# Designing a nanobody against a bacterial DUF47 family protein

The target is a bacterial DUF47 family protein: MQWLRIKKWFHKGVERLRWLASLFSKRLHIELAIIKLLNNIEVVGRKRDEVVLRLGERVLQLKESPSHDVFTDQEVRTIFKEIEAVNEEIETAKSRVSELSKLED

The starting nanobody, numbered sequentially rather than by an antibody scheme: EVQLVESGGGVVQPGGSLRLSCAASGSILSKNTTAWYRQAPGKQRELVALISISGNIYSADSVKGRFTISRVNAKDTVYLQMNSLRPEDTALYYCYMLKVRGSRYRQYWGQGTLVTVSS

The predicted pose of the binder on its target:
């Protein structure tokens, strides 16, 4: 009787279907992760623009006090550190998008 | 150039329903990731629902059970069915498409359609 062979063949078929369903589930999670990362890059980019605006405003204030060096100003130095941190966050997220995009294709 | 055109926004009472539509210029929505985002005044834009290239669906917890994303490939159109609407659902709703080829990607945004839920 070949019922054990049929049962074994069916279980292998079920495993193939489960494996395919796992791939489709992973694809949804990859697409979702990419979209969330891309939205975060835009949000952080707007935050960077606000910080750059603050820098411009501070520089204009310091121009009205000609004895003060812009690059030694404590607020300017703090703002530069904020910009560096934001740029690093953006680059890390872009690198992650690139990695995930390769897996999806 | 791909353009996404939303329609179906409007004013509705709490508990009401609306269906948003998003059409593209060129049969491409079925081949790419598509989603709906919303942004209320003073809030960050949030993902509402996503339909994957394979047809799998995600919905944000805030709308789960009330909003359903769907795609009709023959019409190259993506829909958002919004039921049991609440005042907190008031926002500008955007159609979104993500095209990924290898390590490169492009994002496409609609202009948005306004949904107002008010008594």

All structures and binding changes described here are computed predictions, not measurements.

## CDR3 and the target surface from I34 to K102

The first variant was Q107->S, at a CDR3 glutamine that rested against the target's L38. Computed binding fell sharply, and no reliable complex was predicted. Serine has less reach, and the starting design may have had little else to make up for that contact.

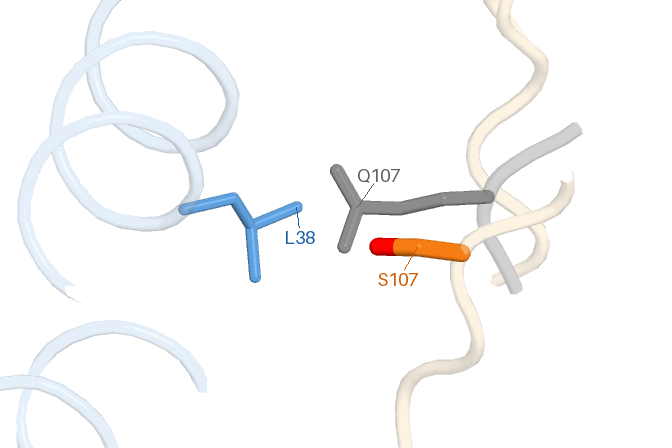
Q107->S beside the target's L38, with the old side chain in gray, the new one in orange and target residues in blue. Here and below, any dashes link polar atoms that lie close in one sampled model; the description keeps to bonds found in a majority of the models.

Next, Q107->S was paired with S103->Y, replacing a serine that touched the target's K102. Again computed binding went far down. The model could not place the nanobody with confidence, and since Q107->S had done as much alone, this said little about the tyrosine.

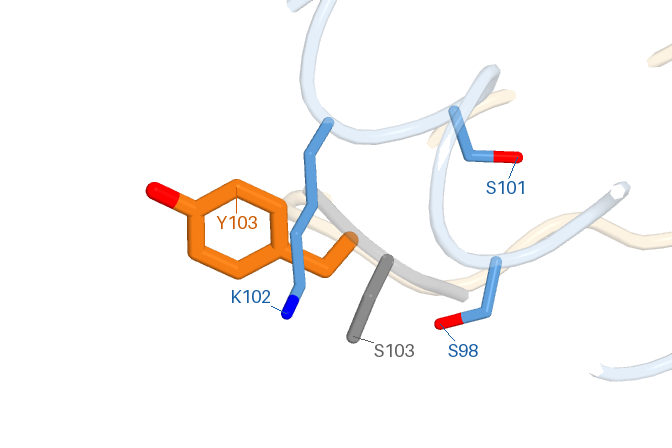
S103->Y laid onto the earlier pose, near the target's S98, S101 and K102.

Another variant combined Y96->F, S103->Y and Y105->N. Y96 lay against the target's I35, S103 against K102, and Y105 against L38 and V97. The result was a large drop in computed binding and an uncertain pose. Losing the ring at 105 plausibly uncovered a hydrophobic patch, though no mutation was isolated.

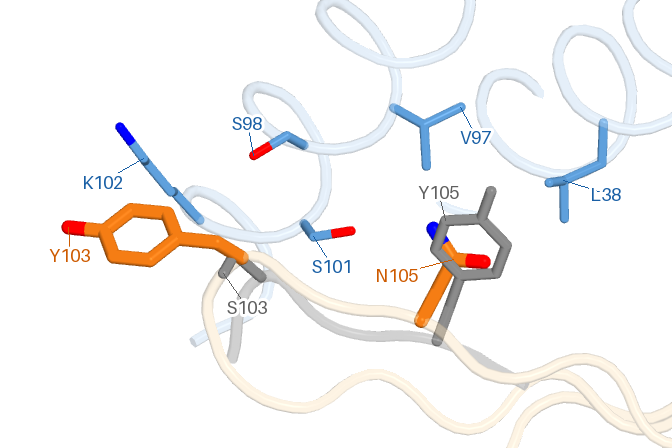
S103->Y and Y105->N with the target's L38, V97, S98, S101 and K102.

L98->N and Y105->S changed neighbors on that patch: L98 met the target's I34, I35 and L38, while Y105 covered L38 and V97. Computed binding plunged, leaving no dependable structure. Two small polar side chains were probably a poor match for so much exposed hydrocarbon.

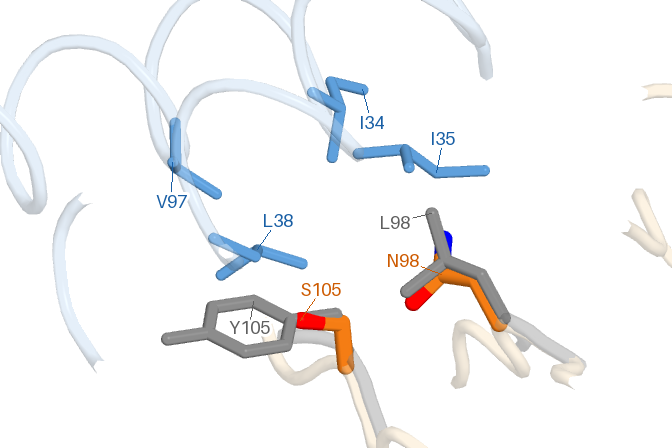
L98->N and Y105->S laid onto the earlier pose, facing the target's I34, I35, L38 and V97.

S103->Y and Q107->S, at the contacts with the target's K102 and L38, were then joined by R104->S, whose arginine had no consistent partner. Computed binding was far below that of the start, and the pose was unresolved. Removing the arginine did not rescue the pair.

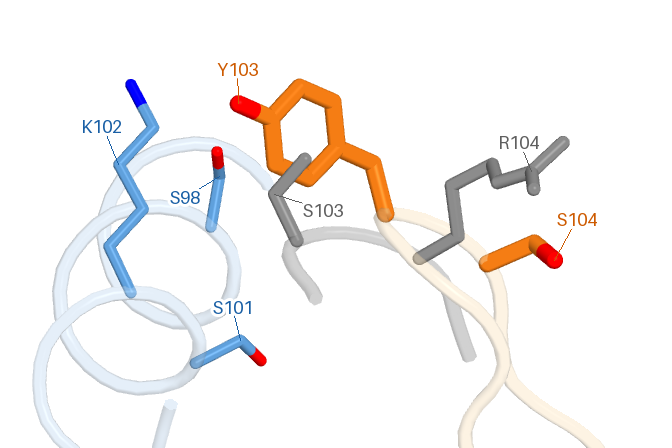
S103->Y and R104->S near the target's S98, S101 and K102.

## CDR loops around the target's E31 and I35

S52->N and L98->H came together. In CDR2, S52 touched the target's L28, while L98 sat against I34, I35 and L38. Computed binding went up, and this variant became the working design.

N52 hydrogen-bonded to the target's E31, which the binder's T33 no longer held, and H98 stayed against I35 and L38. Elsewhere, the binder's L47 reached I35, its G102 backbone bonded to S101, and its L50 lost touch with L32. An amide suits a glutamate, and histidine offers a flat face to nonpolar neighbors, but either mutation could have driven the gain.

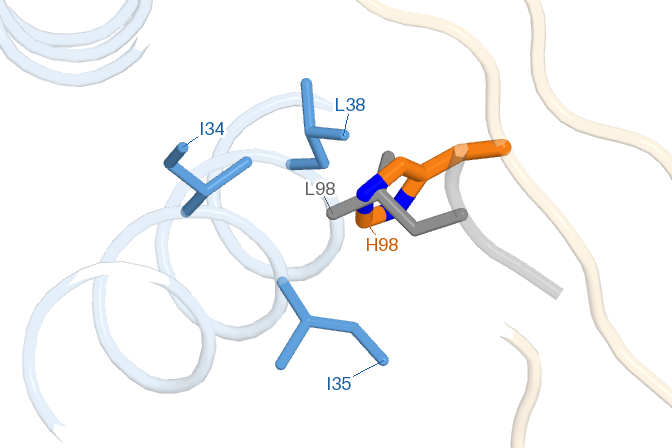
L98->H beside the target's I34, I35 and L38.

T33->Y, G55->V and Y96->F followed. T33 only grazed the target's E31, G55 had no regular contact, and Y96 leaned on I35. Computed binding dropped steeply, with no trustworthy pose. Crowding at 33, a stiffer CDR2 turn or the missing hydroxyl at 96 could each have contributed.

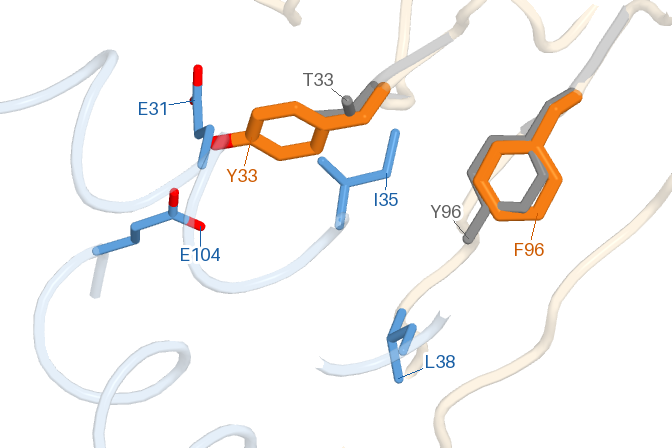
T33->Y and Y96->F laid onto the earlier pose, with the target's E31, I35, L38 and E104.

H98->W enlarged the ring lying on the target's I35 and L38. This single mutation sent computed binding far down and left the complex poorly defined. Tryptophan was probably too bulky for a space that had accommodated leucine and histidine.

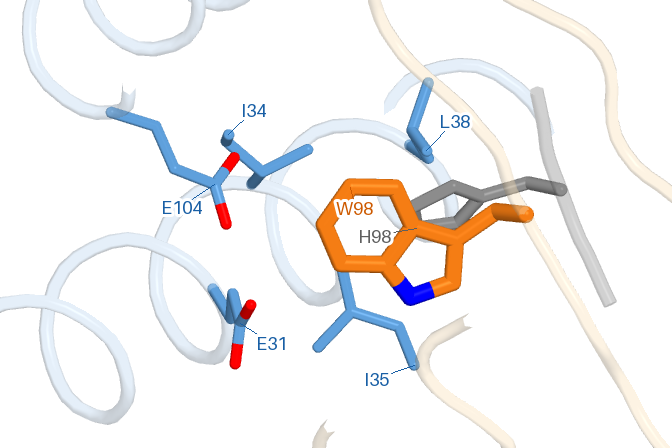
H98->W among the target's E31, I34, I35, L38 and E104.

Y58->H altered the CDR2 ring resting on the target's L28 and L32. Computed binding held about level, and the working design kept Y58. Histidine touched the same leucines, suggesting that either ring could cover them.

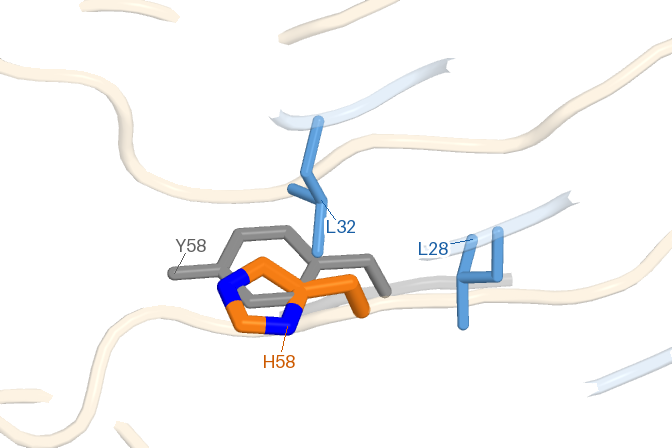
Y58->H against the target's L28 and L32.

## CDR3 along the target's V97 to D105

V100->K replaced a valine that only brushed the target's I34, L38, V97 and S101. Computed binding rose, and K100 joined the working design.

The lysine formed a salt bridge with the target's D105, lay along S101 and hydrogen-bonded to its backbone, while the binder's G102 lost its bond to S101. The binder's Y37, S103 and Y105 gained contacts with N39, S98 and I34, respectively. A long, positive side chain probably helped by reaching an acidic partner that valine could not use.

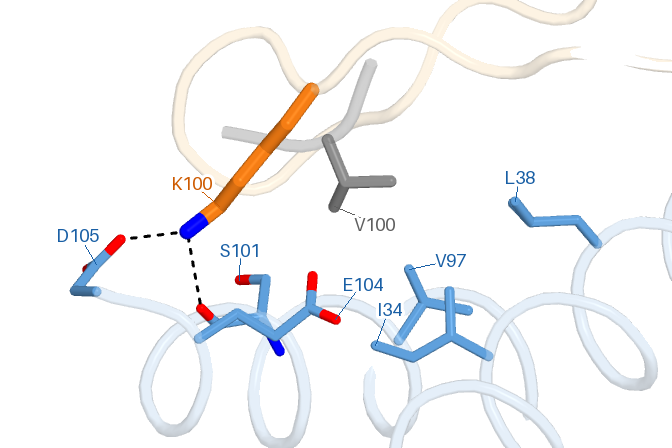
V100->K with the target's I34, L38, V97, S101, E104 and D105.

N56->F was tested with Y105->S. N56 skimmed the target's F24, whereas Y105 now spanned I34, L38, V97 and S101 and hydrogen-bonded to E104. A large loss of computed binding followed, without a credible pose. Removing such a well-connected tyrosine is the likelier cause, although the phenylalanine may have contributed.

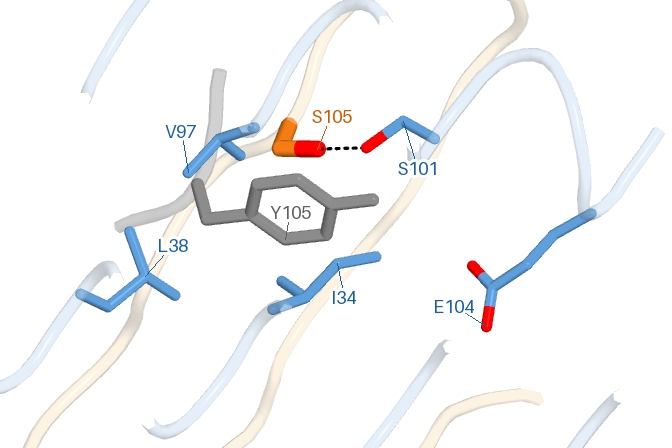
Y105->S with the target's I34, L38, V97, S101 and E104.

## CDR2 and its neighbors facing the target's F24 to I35

L50->Y put a ring in place of a leucine that contacted the target's I35. Computed binding went down. The tyrosine touched L32 and I35 and hydrogen-bonded to the backbone of L28, but the binder's Y37 lost its hold on I35. The larger residue may have gained its contacts at the expense of the surrounding fit.

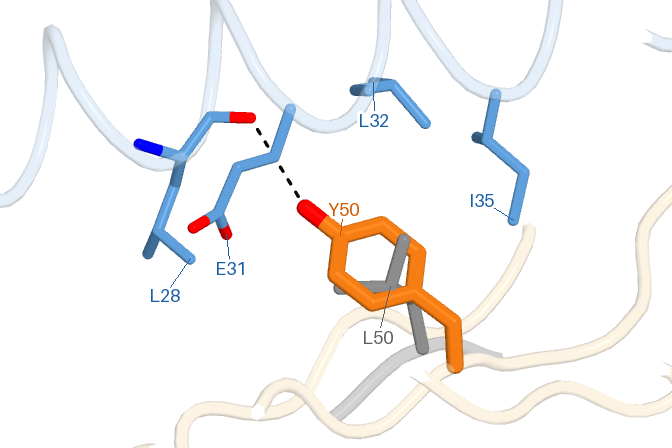
L50->Y beside the target's L28, E31, L32 and I35.

N52->K exchanged the asparagine that hydrogen-bonded to the target's E31. Computed binding declined. Instead of pairing with E31, the lysine ended up near the target's R27, where like charges probably repelled. The binder's T33 and L50 picked up contacts with E31, apparently too little to compensate.

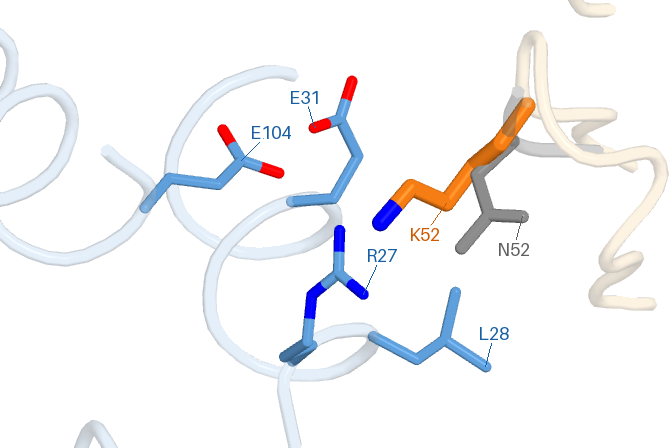
N52->K with the target's R27, L28, E31 and E104.

The next variant carried T33->F, I57->F and Y96->N. T33 and I57 made only glancing contact with the target's E31 and L28, respectively, and Y96 lay on I35. Computed binding fell a long way, and the pose was unreliable. Added bulk at 33 and a lost ring at 96 are both plausible causes, but the three mutations cannot be separated.

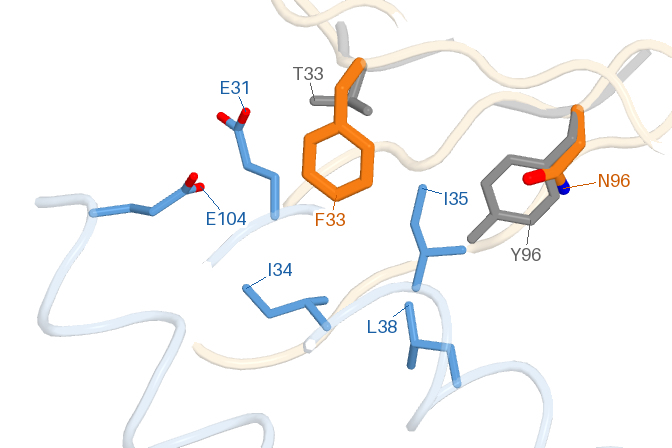
T33->F and Y96->N with the target's E31, I34, I35, L38 and E104.

L50->K and N56->W changed the leucine against the target's I35 and the asparagine at the edge of F24. Here too computed binding dropped heavily, with no convincing complex. Burying a charge beside I35 would be costly, and the tryptophan may also have been hard to fit.

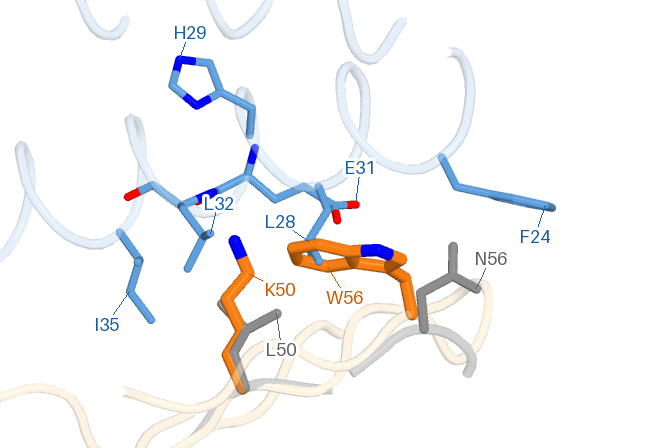
L50->K and N56->W laid onto the earlier pose, with the target's F24, L28, H29, E31, L32 and I35.

L50->S shortened that same contact with the target's I35, alongside S54->G at a position with no lasting partner. Computed binding decreased. S50 hardly reached L32 or I35 and G54 stayed unengaged, although the binder's T33 now met I35. Serine probably left space that leucine had filled, and glycine may have loosened the loop.

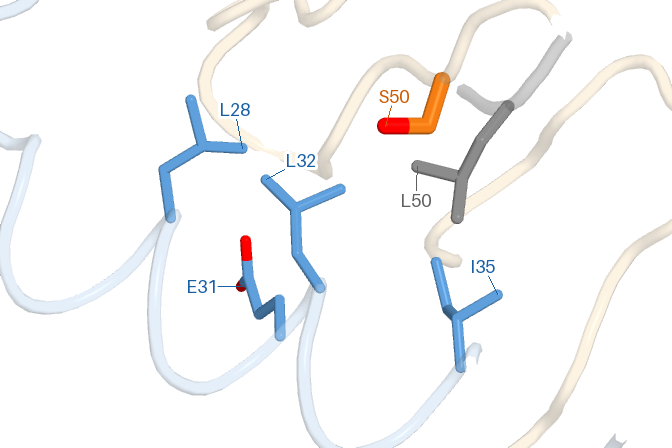
L50->S near the target's L28, E31, L32 and I35.

S54->R changed the unengaged serine, while H98->L restored the original residue where histidine touched the target's I35 and L38. This pair lowered computed binding. R54 pressed against the target's similarly charged R27, L98 kept only I35, and the binder's Y37 lost I35 and N39. Repulsion and thinner packing may both have mattered, despite the binder's R45 moving clear of the target's R46.

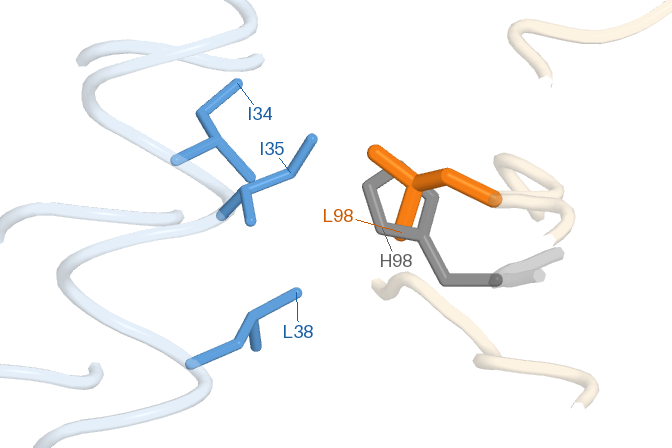
H98->L beside the target's I34, I35 and L38.

## Position 103 and the target's S98 to D105

S103->L enlarged a serine that now touched the target's S98. Computed binding was essentially unchanged, so the working design kept its serine. Leucine reached S98, S101 and K102, and the binder's K100 and Y105 gained hydrogen bonds to S101. The contacts do not explain why this brought no benefit.

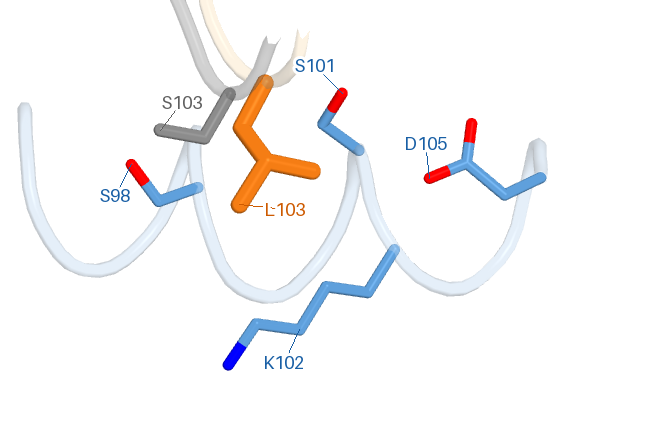
S103->L with the target's S98, S101, K102 and D105.

N52->D, S103->Y and Q107->S were then combined. N52 had been hydrogen-bonded to the target's E31, S103 touched S98, and Q107 rested on L38. Computed binding went up, and all three mutations entered the working design.

Y103 stretched across the target's S98, S101, K102 and D105 and hydrogen-bonded to D105. D52 only grazed R27, L28 and E31, and S107 made slight contact with L38 and E42. The binder's T33 and H98 took over hydrogen bonding to E31, N56 met L28, and K100 no longer lay along S101.

Tyrosine's hydroxyl offered something leucine lacked, and aspartate may suit the vicinity of R27, but neither was tested alone. S103->Y with Q107->S had sharply lowered computed binding in the starting design, so the intervening mutations, or D52, probably changed what the interface could tolerate.

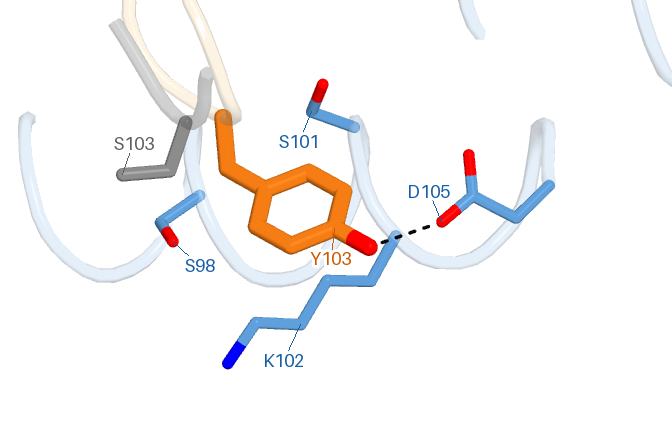
S103->Y with the target's S98, S101, K102 and D105.

## What this target wants from a binder

That variant was the best overall, with a confidently modelled interface and computed binding far above the start. It differed from the original by S52->D, L98->H, V100->K, S103->Y and Q107->S.

Its sequence: EVQLVESGGGVVQPGGSLRLSCAASGSILSKNTTAWYRQAPGKQRELVALIDISGNIYSADSVKGRFTISRVNAKDTVYLQMNSLRPEDTALYYCYMHKKRGYRYRSYWGQGTLVTVSS

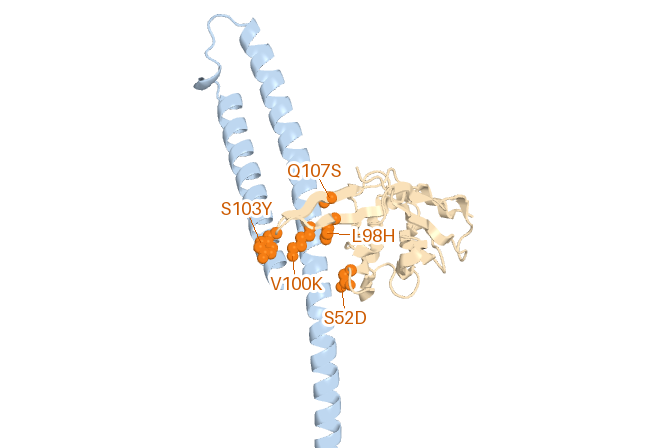
The final complex, with the target in pale blue, the binder in pale orange and side chains that differ from the start as orange spheres.

The predictions favor well-fitted cover for the target's hydrophobic stripe. The binder's Y37, L47, L50, Y96 and H98 surround I35, H98 and Y105 cover L38, and a tyrosine or histidine at 58 lies over L28 and L32. Position 50 did best as leucine and 98 as histidine. Every variant that replaced Y96 or Y105 lost much computed binding, though always with other mutations present.

Around that stripe, the predictions favor partners for the target's acidic residues: hydrogen bonds from T33 and H98 to E31, the framework's R45 and W109 against E42, and K100 and Y103 against D105. The lysine at 100 has the clearest support, because it raised computed binding on its own.

They disfavor positive charge at binder positions 52 and 54, near the target's R27, as well as tryptophan at 98 and tyrosine at 50. Variants with large rings at 33 or 56, or serine or lysine at 50, also fared poorly, although only tested in combination. Shortening Q107 calls for care, since the predictions tolerated it only once other parts of the interface had changed.